# Reworking a nanobody against dodecin

The target is dodecin from Thermus thermophilus.

Target sequence: MGKVYKKVELVGTSEEGLEAAIQAALARARKTLRHLDWFEVKEIRGTIGEAGVKEYQVVLEVGFRLEET

Starting nanobody, numbered sequentially along the chain: DVQLVESGGGLVQPGGSLRLSCAASGFTSSNGAMGWFRQAPGKEREFIGAIFLSFNFTWYAYSEKGRFTISRDNSKNTLYLQMNSLRPEDTAVYYCAASTRNTVHREFFPYWGQGTLVTVSS

Computed backbone of the complex, before any changes:
Amino acid sequence: MGKVYKKVELVGTSEEGLEAAIQAALARARKTLRHLDWFEVKEIRGTIGEAGVKEYQVVLEVGFRLEET
Amino acid sequence: DVQLVESGGGLVQPGGSLRLSCAASGFTSSNGAMGWFRQAPGKEREFIGAIFLSFNFTWYAYSEKGRFTISRDNSKNTLYLQMNSLRPEDTAVYYCAASTRNTVHREFFPYWGQGTLVTVSS
């Protein structure tokens, strides 16, 4: 049986780092989406401040497998 | 030609530790992911964790929180899996996998090793 996934694109942000940005996106997504299965990092962006990166911005593709029943 | 060769598997007592290695050849991408999966008898291949190569950070499956550590030696093109506090439920064939995509889903990993067996038993 072929597997079917539904995907959504999210942008996670954090001033702390890439992992924190991903966690923020996933934590928020769990409030409105059920059965999150996987993610793919599509883009990493950031804003620039005086000391370097001010805010990390990670574009995620988050997927979940559609249930057969 | 991409080859991934796992080693370090074997028999270990419950509560013990084991370190797996994955020697990679032909996979020279600076982008994507390298990770570990496992497959217990009668079960689907299960994601353990992966390193994203461009960002050099590691993501773990929730169920493996705190017991397993993934690391990489870029100079030797080798991926490691340190497993601690092993349980009989950890008995499985452990696979190294690689992808040019920054993903954690098994279906998006085109390159796989042959696997190394870990048996946790008294």
């Amino acid at each position: 049986m072929g597997k079917v996934y539904k995907k959504v694109e999210l942008v996670g942000t954090s001033e702390e780092g890439l992992e924190a940005a991903i966690q923020a996106a996933l934590a928020r997504a769990r409030k409105t989406l059920r059965h999150l299965d996987w993610f793919e990092v599509k883009e990493i962006r950031g804003t620039i401040g005086e000391a370097g990166v001010k805010e990390y911005q990670v574009v995620l593709e988050v997927g979940f497998r559609l249930e057969e029943t | 030609d991409v080859q991934l060769v796992e080693s370090g598997g074997g028999l270990v007592q419950p509560g013990g530790s084991l370190r797996l290695s994955c020697a990679a050849s032909g996979f020279t991408s600076s982008n994507g992911a390298m990770g570990w999966f496992r497959q217990a008898p009668g079960k689907e291949r299960e994601f353990i964790g992966a390193i994203f190569l461009s960002f050099n950070f590691t993501w773990y499956a929730y169920s493996e929180k705190g017991r397993f550590t993934i690391s990489r030696d870029n100079s030797k093109n080798t991926l490691y899996l340190q497993m601690n506090s092993l349980r009989p439920e950890d008995t499985a064939v452990y696979y190294c996998a690689a992808s040019t995509r920054n993903t954690v889903h098994r279906e998006f990993f085109p390159y796989w090793g042959q696997g190394t067996l870990v048996t946790v038993s008294s």

All structures and binding outcomes here are computed predictions, not experimental measurements.

## Step 1: Positions 102, 105 and 107

We begin in the binder's CDR3, with N to W at position 102, H to I at position 105 and E to A at position 107. N102 rests against target V41, their backbones hydrogen bonded, while H105 lies on target W38. E107 has no consistent partner.

At a quick look, these changes seem to hurt predicted binding slightly, so the starting design remains the parent sequence. The variant cannot be placed reliably on the target, which leaves no contacts to tell us which change matters.

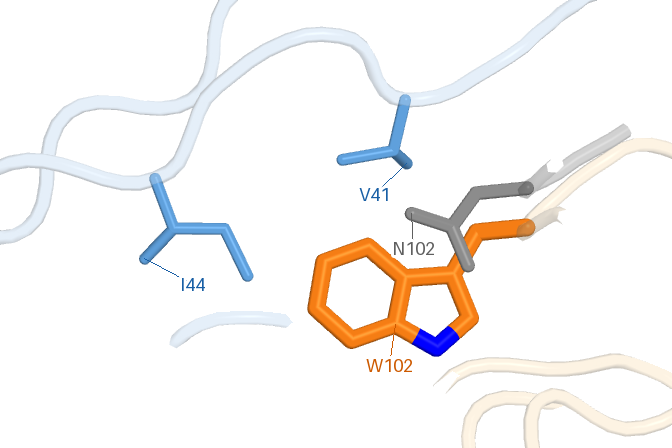
N to W at position 102 near target V41 and I44, with the old side chain gray, the new one orange and target residues blue. Here and below, any dashes link polar atoms that lie close in one sampled model; only those that persist from model to model count as bonds in the text.

## Step 2: Position 101

Next is R to Y at position 101, where the CDR3 arginine forms a salt bridge with target E40.

If you make this change, predicted binding stays about where it was, and the parent sequence is kept. Tyrosine cannot supply the positive charge, but the variant's pose is too uncertain to explain why that costs so little.

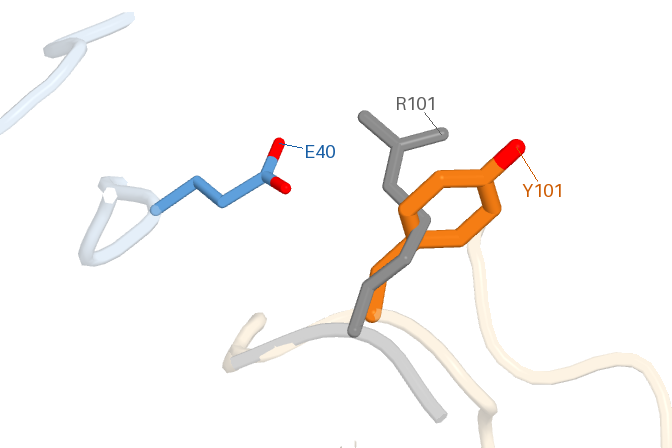
R to Y at position 101, beside target E40.

## Step 3: Positions 101, 103 and 108

This step combines R to N at position 101, T to N at position 103 and F to I at position 108. R101 pairs with target E40, T103 leans on the same glutamate, and F108 grazes target W38.

Basically, the combination pushes predicted binding downward, and it is dropped. No dependable pose emerges. Disturbing both partners of E40 could be responsible, though the change at 108 may also contribute.

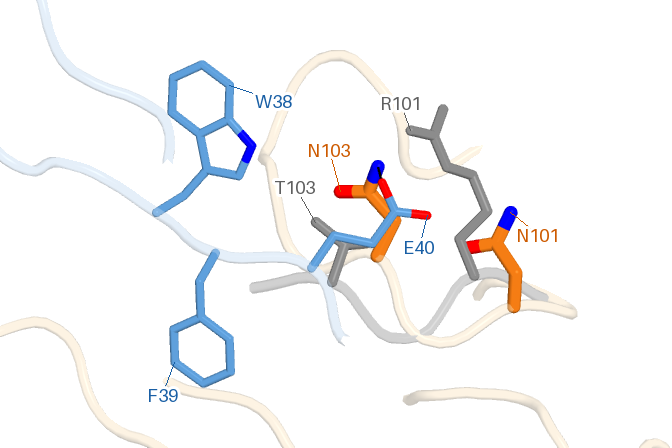
T to N at position 103 and R to N at position 101, with target W38, F39 and E40.

## Step 4: Positions 102 and 105

Here we have N to A at position 102 and H to Y at position 105. N102 both touches target V41 and bonds to its backbone, and H105 sits against target W38.

On a first reading, the pair seems neutral for predicted binding, and it is not carried forward. A102 keeps the backbone bond but gives up the packing, while Y105 stays on W38 and hydrogen bonds to target Y5. Binder F57 picks up target L18, W59 picks up target E19, and T103 bonds to the backbone of target F39. However, binder V104 loses its own backbone bond to F39 and its contact with W38, so gains and losses plausibly cancel.

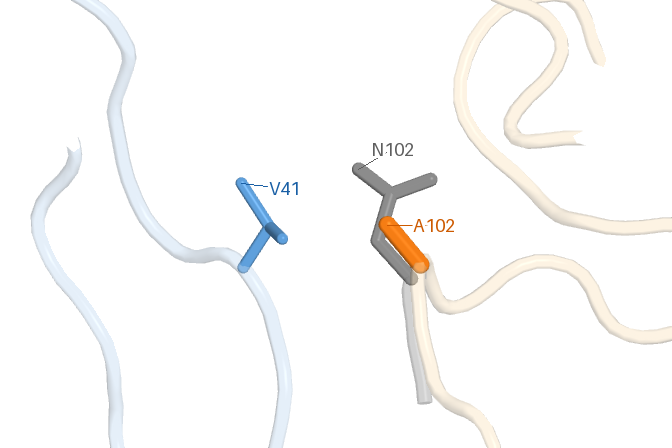
N to A at position 102, next to target V41.

## Step 5: Position 105

H to L at position 105 replaces the ring lying on target W38 with a branched aliphatic group.

Make this swap and modelled binding more or less stays put, as does the parent sequence. Without a trustworthy pose, we cannot say whether leucine takes over the histidine's contact.

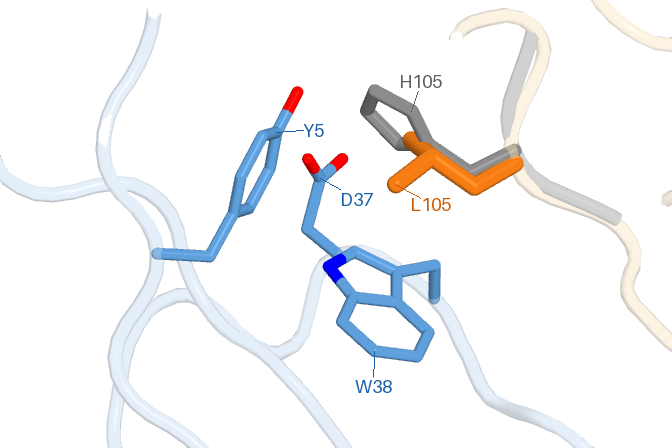
H to L at position 105, with target Y5, D37 and W38.

## Step 6: Position 104

The change is V to T at position 104. This CDR3 valine lies against W38 and F39 on a target strand, and its backbone hydrogen bonds to that of F39.

In essence, threonine pushes predicted binding upward, and the variant becomes the parent sequence. T104 lets go of W38, but retains the packing and backbone pairing with F39 and adds a hydrogen bond to that residue's backbone. Binder T103 now bonds there too. Threonine is nearly the shape of valine, so it probably preserves the fit while its hydroxyl satisfies an exposed polar group on the strand.

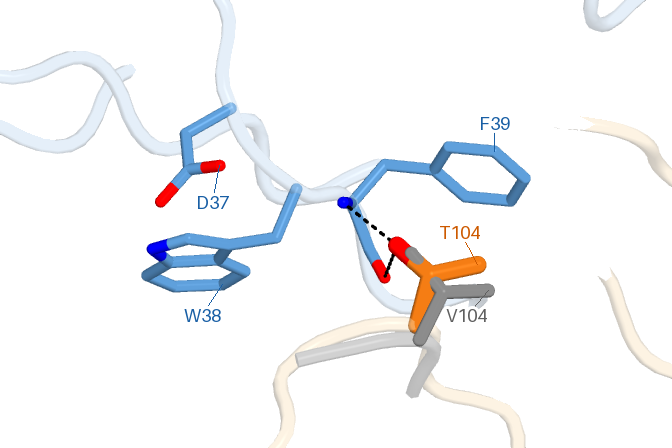
V to T at position 104, alongside target D37, W38 and F39.

## Step 7: Position 57

Over in CDR2 comes F to K at position 57. The phenylalanine covers E19 and I22 on the target's helix.

At first pass, lysine probably hurts predicted binding, and the parent sequence stands. K57 finds no lasting partner, and binder T103 loses its bond to target F39. One might expect a salt bridge with E19, but a flexible, charged side chain may be more comfortable in solvent.

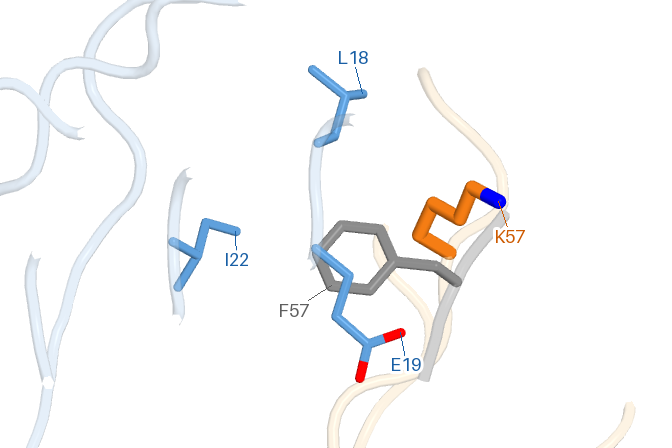
F to K at position 57, with target L18, E19 and I22.

## Step 8: Positions 55 and 57

Now take F to L at position 55 with F to L at position 57. In CDR2, F55 touches a hydrophobic patch of target L18, V41 and I44, while F57 lies over target E19 and I22.

If you put in both leucines, predicted binding goes up, and they join T104 in the parent sequence. L55 retains V41 and I44, and L57 retains only E19. This smaller footprint does not explain the gain. Less bulk may let the loop settle more easily, but neither leucine can be credited separately.

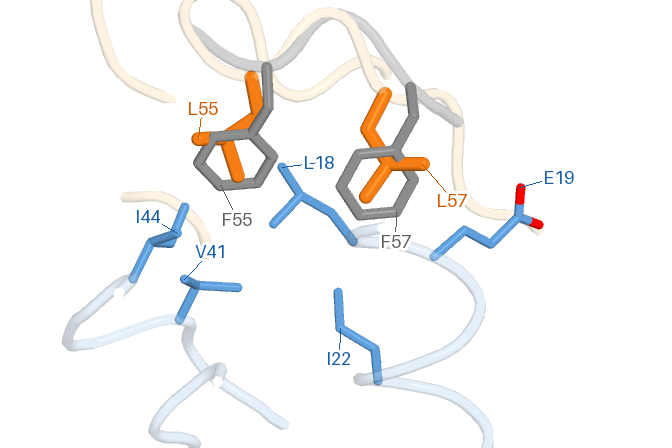
F to L at positions 55 and 57, with target L18, E19, I22, V41 and I44.

## Step 9: Position 101

R to Y at position 101 returns, on the updated parent sequence. Here R101 lies along target E40 and forms a salt bridge with it, close to the like charge of target K42.

Put simply, the change drives predicted binding far downward, and arginine stays. The variant has no well-defined pose. Since the same swap is roughly neutral in step 2, the value of the salt bridge may depend on the rest of the interface.

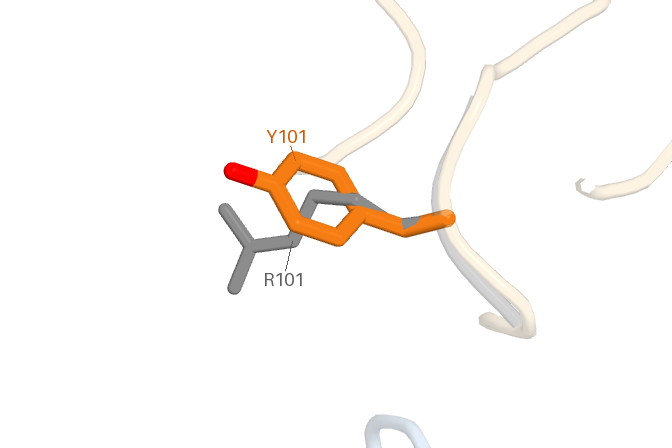
R to Y at position 101, with the previous binder superimposed on the new pose.

## Step 10: Positions 102, 108 and 110

This step makes N to I at position 102, F to L at position 108 and P to Q at position 110. At this point N102 meets target V41 only through a backbone hydrogen bond, F108 rests on target W38, and P110 makes no persistent contact.

A quick assessment is that the set seems to help predicted binding, and all three changes enter the parent sequence. I102 keeps the backbone bond and also nestles against V41, which binder L55 no longer touches. L108 only brushes target E40, and Q110 remains unengaged. Matching isoleucine to a hydrophobic valine is an appealing explanation, although no variant isolates it.

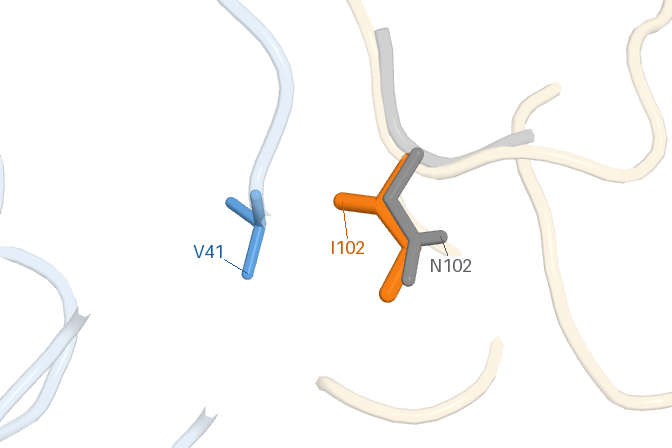
N to I at position 102, beside target V41.

## Step 11: Positions 55 and 105

L to W at position 55 is paired with H to I at position 105. L55 currently touches target I44, and H105 touches target W38.

If you make both changes, predicted binding falls steeply, so neither is kept. There is no reliable pose to inspect. Tryptophan might be too large for a spot that accepts phenylalanine and leucine, but I105, also present in step 1, could just as well contribute.

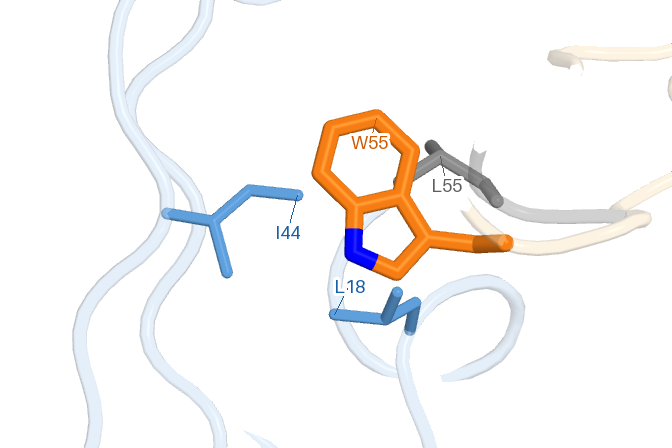
L to W at position 55, with target L18 and I44.

## Step 12: Positions 59 and 103

The changes are W to E at position 59 and T to H at position 103. W59 in CDR2 spans target E19, I22, Q23 and L26 on the helix and F39 on the strand. T103 bonds to the F39 backbone and leans on target E40.

In short, the pair sends predicted binding sharply downward and is discarded. E59 still touches F39 and hydrogen bonds to Q23, but loses the helix packing and brings its negative charge near E19. H103 stays against E40 without the bond to F39. Binder L57 gains target L18, while R101 stops packing against E40. Lost hydrophobic cover, repulsion and the missing hydrogen bond could all play a part.

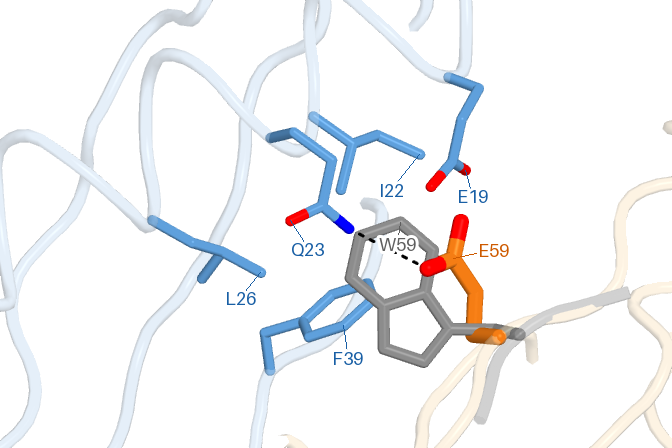
W to E at position 59, with target E19, I22, Q23, L26 and F39.

## Step 13: Position 104

With T to M at position 104, we replace the threonine that sits against target F39 and hydrogen bonds to its backbone.

On a quick pass, methionine seems to hurt predicted binding badly, and threonine is retained. M104 contacts target W38 and F39, but the hydrogen bonds from this position are gone. In the binder's framework, Y62 gains hydrogen bonds to target Q23 and R30, while E44 loses a salt bridge with target K3. Methionine touches the same residues as the original valine, which suggests that bonding to the strand matters more here than hydrophobic contact.

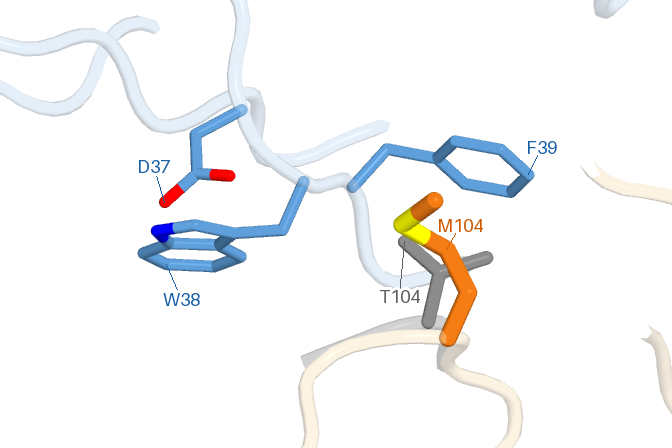
T to M at position 104, near target D37, W38 and F39.

## Step 14: Positions 57, 59 and 105

This step brings together L to Y at position 57, W to F at position 59 and H to M at position 105. L57 touches target E19, W59 bridges the target's helix and F39, and H105 lies on target W38.

Make these changes and computed binding goes down a long way, leaving the parent sequence as it is. Y57 reaches target E19 and I22 and hydrogen bonds to Q23, and M105 holds on to W38. F59, though, touches only target L26 and F39, while binder L55 and R101 lose their packing against I44 and E40, respectively. The smaller ring at 59 may cover the helix too poorly, but its effect cannot be separated from the others.

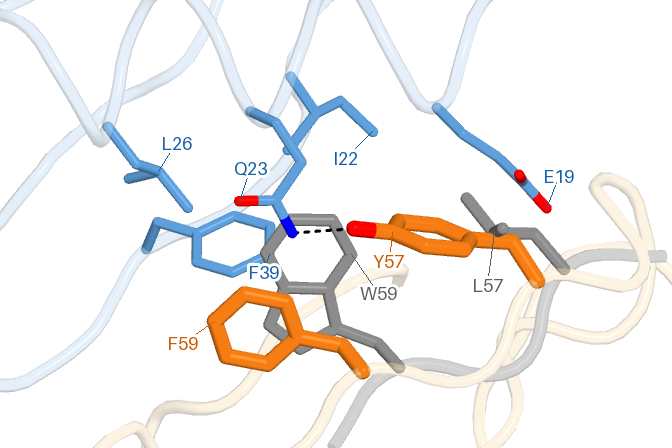
W to F at position 59 and L to Y at position 57, with target E19, I22, Q23, L26 and F39.

## What dodecin wants from a binder

The best design comes from step 10 and includes the changes from steps 6 and 8. It is predicted to bind far better than the start, with a confidently modelled interface.

Final sequence: DVQLVESGGGLVQPGGSLRLSCAASGFTSSNGAMGWFRQAPGKEREFIGAIFLSLNLTWYAYSEKGRFTISRDNSKNTLYLQMNSLRPEDTAVYYCAASTRITTHRELFQYWGQGTLVTVSS

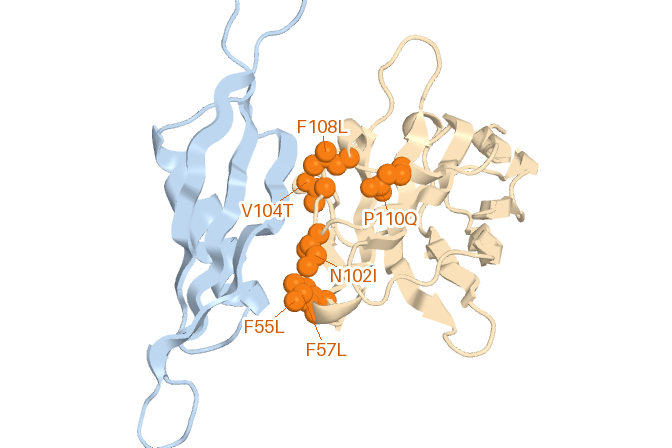
The whole final complex, with the target pale blue, the binder pale orange and side chains that differ from the start as orange spheres.

The predictions favor a CDR3 that hydrogen bonds along the target strand at F39 and V41. The clearest preference is for small, hydroxyl-bearing threonine at binder position 104. Around it, T103 also bonds to the strand, hydrophobic I102 meets V41, and positively charged R101 pairs with target E40. H105 covers target W38, though leucine there is about neutral in the starting design.

In CDR2, the favored arrangement has a broad tryptophan at 59 spanning helix and strand, aromatic F52 on target F39, and leucines at 55 and 57 against target I44 and E19. Framework E44 and Y62 add contacts with target K3 and R30.

The predictions argue against methionine at 104, tyrosine at 101 in the refined interface, and probably lysine at 57. They also disfavor a smaller or acidic residue at 59 and tryptophan at 55, although those warnings rest on changes made in combination.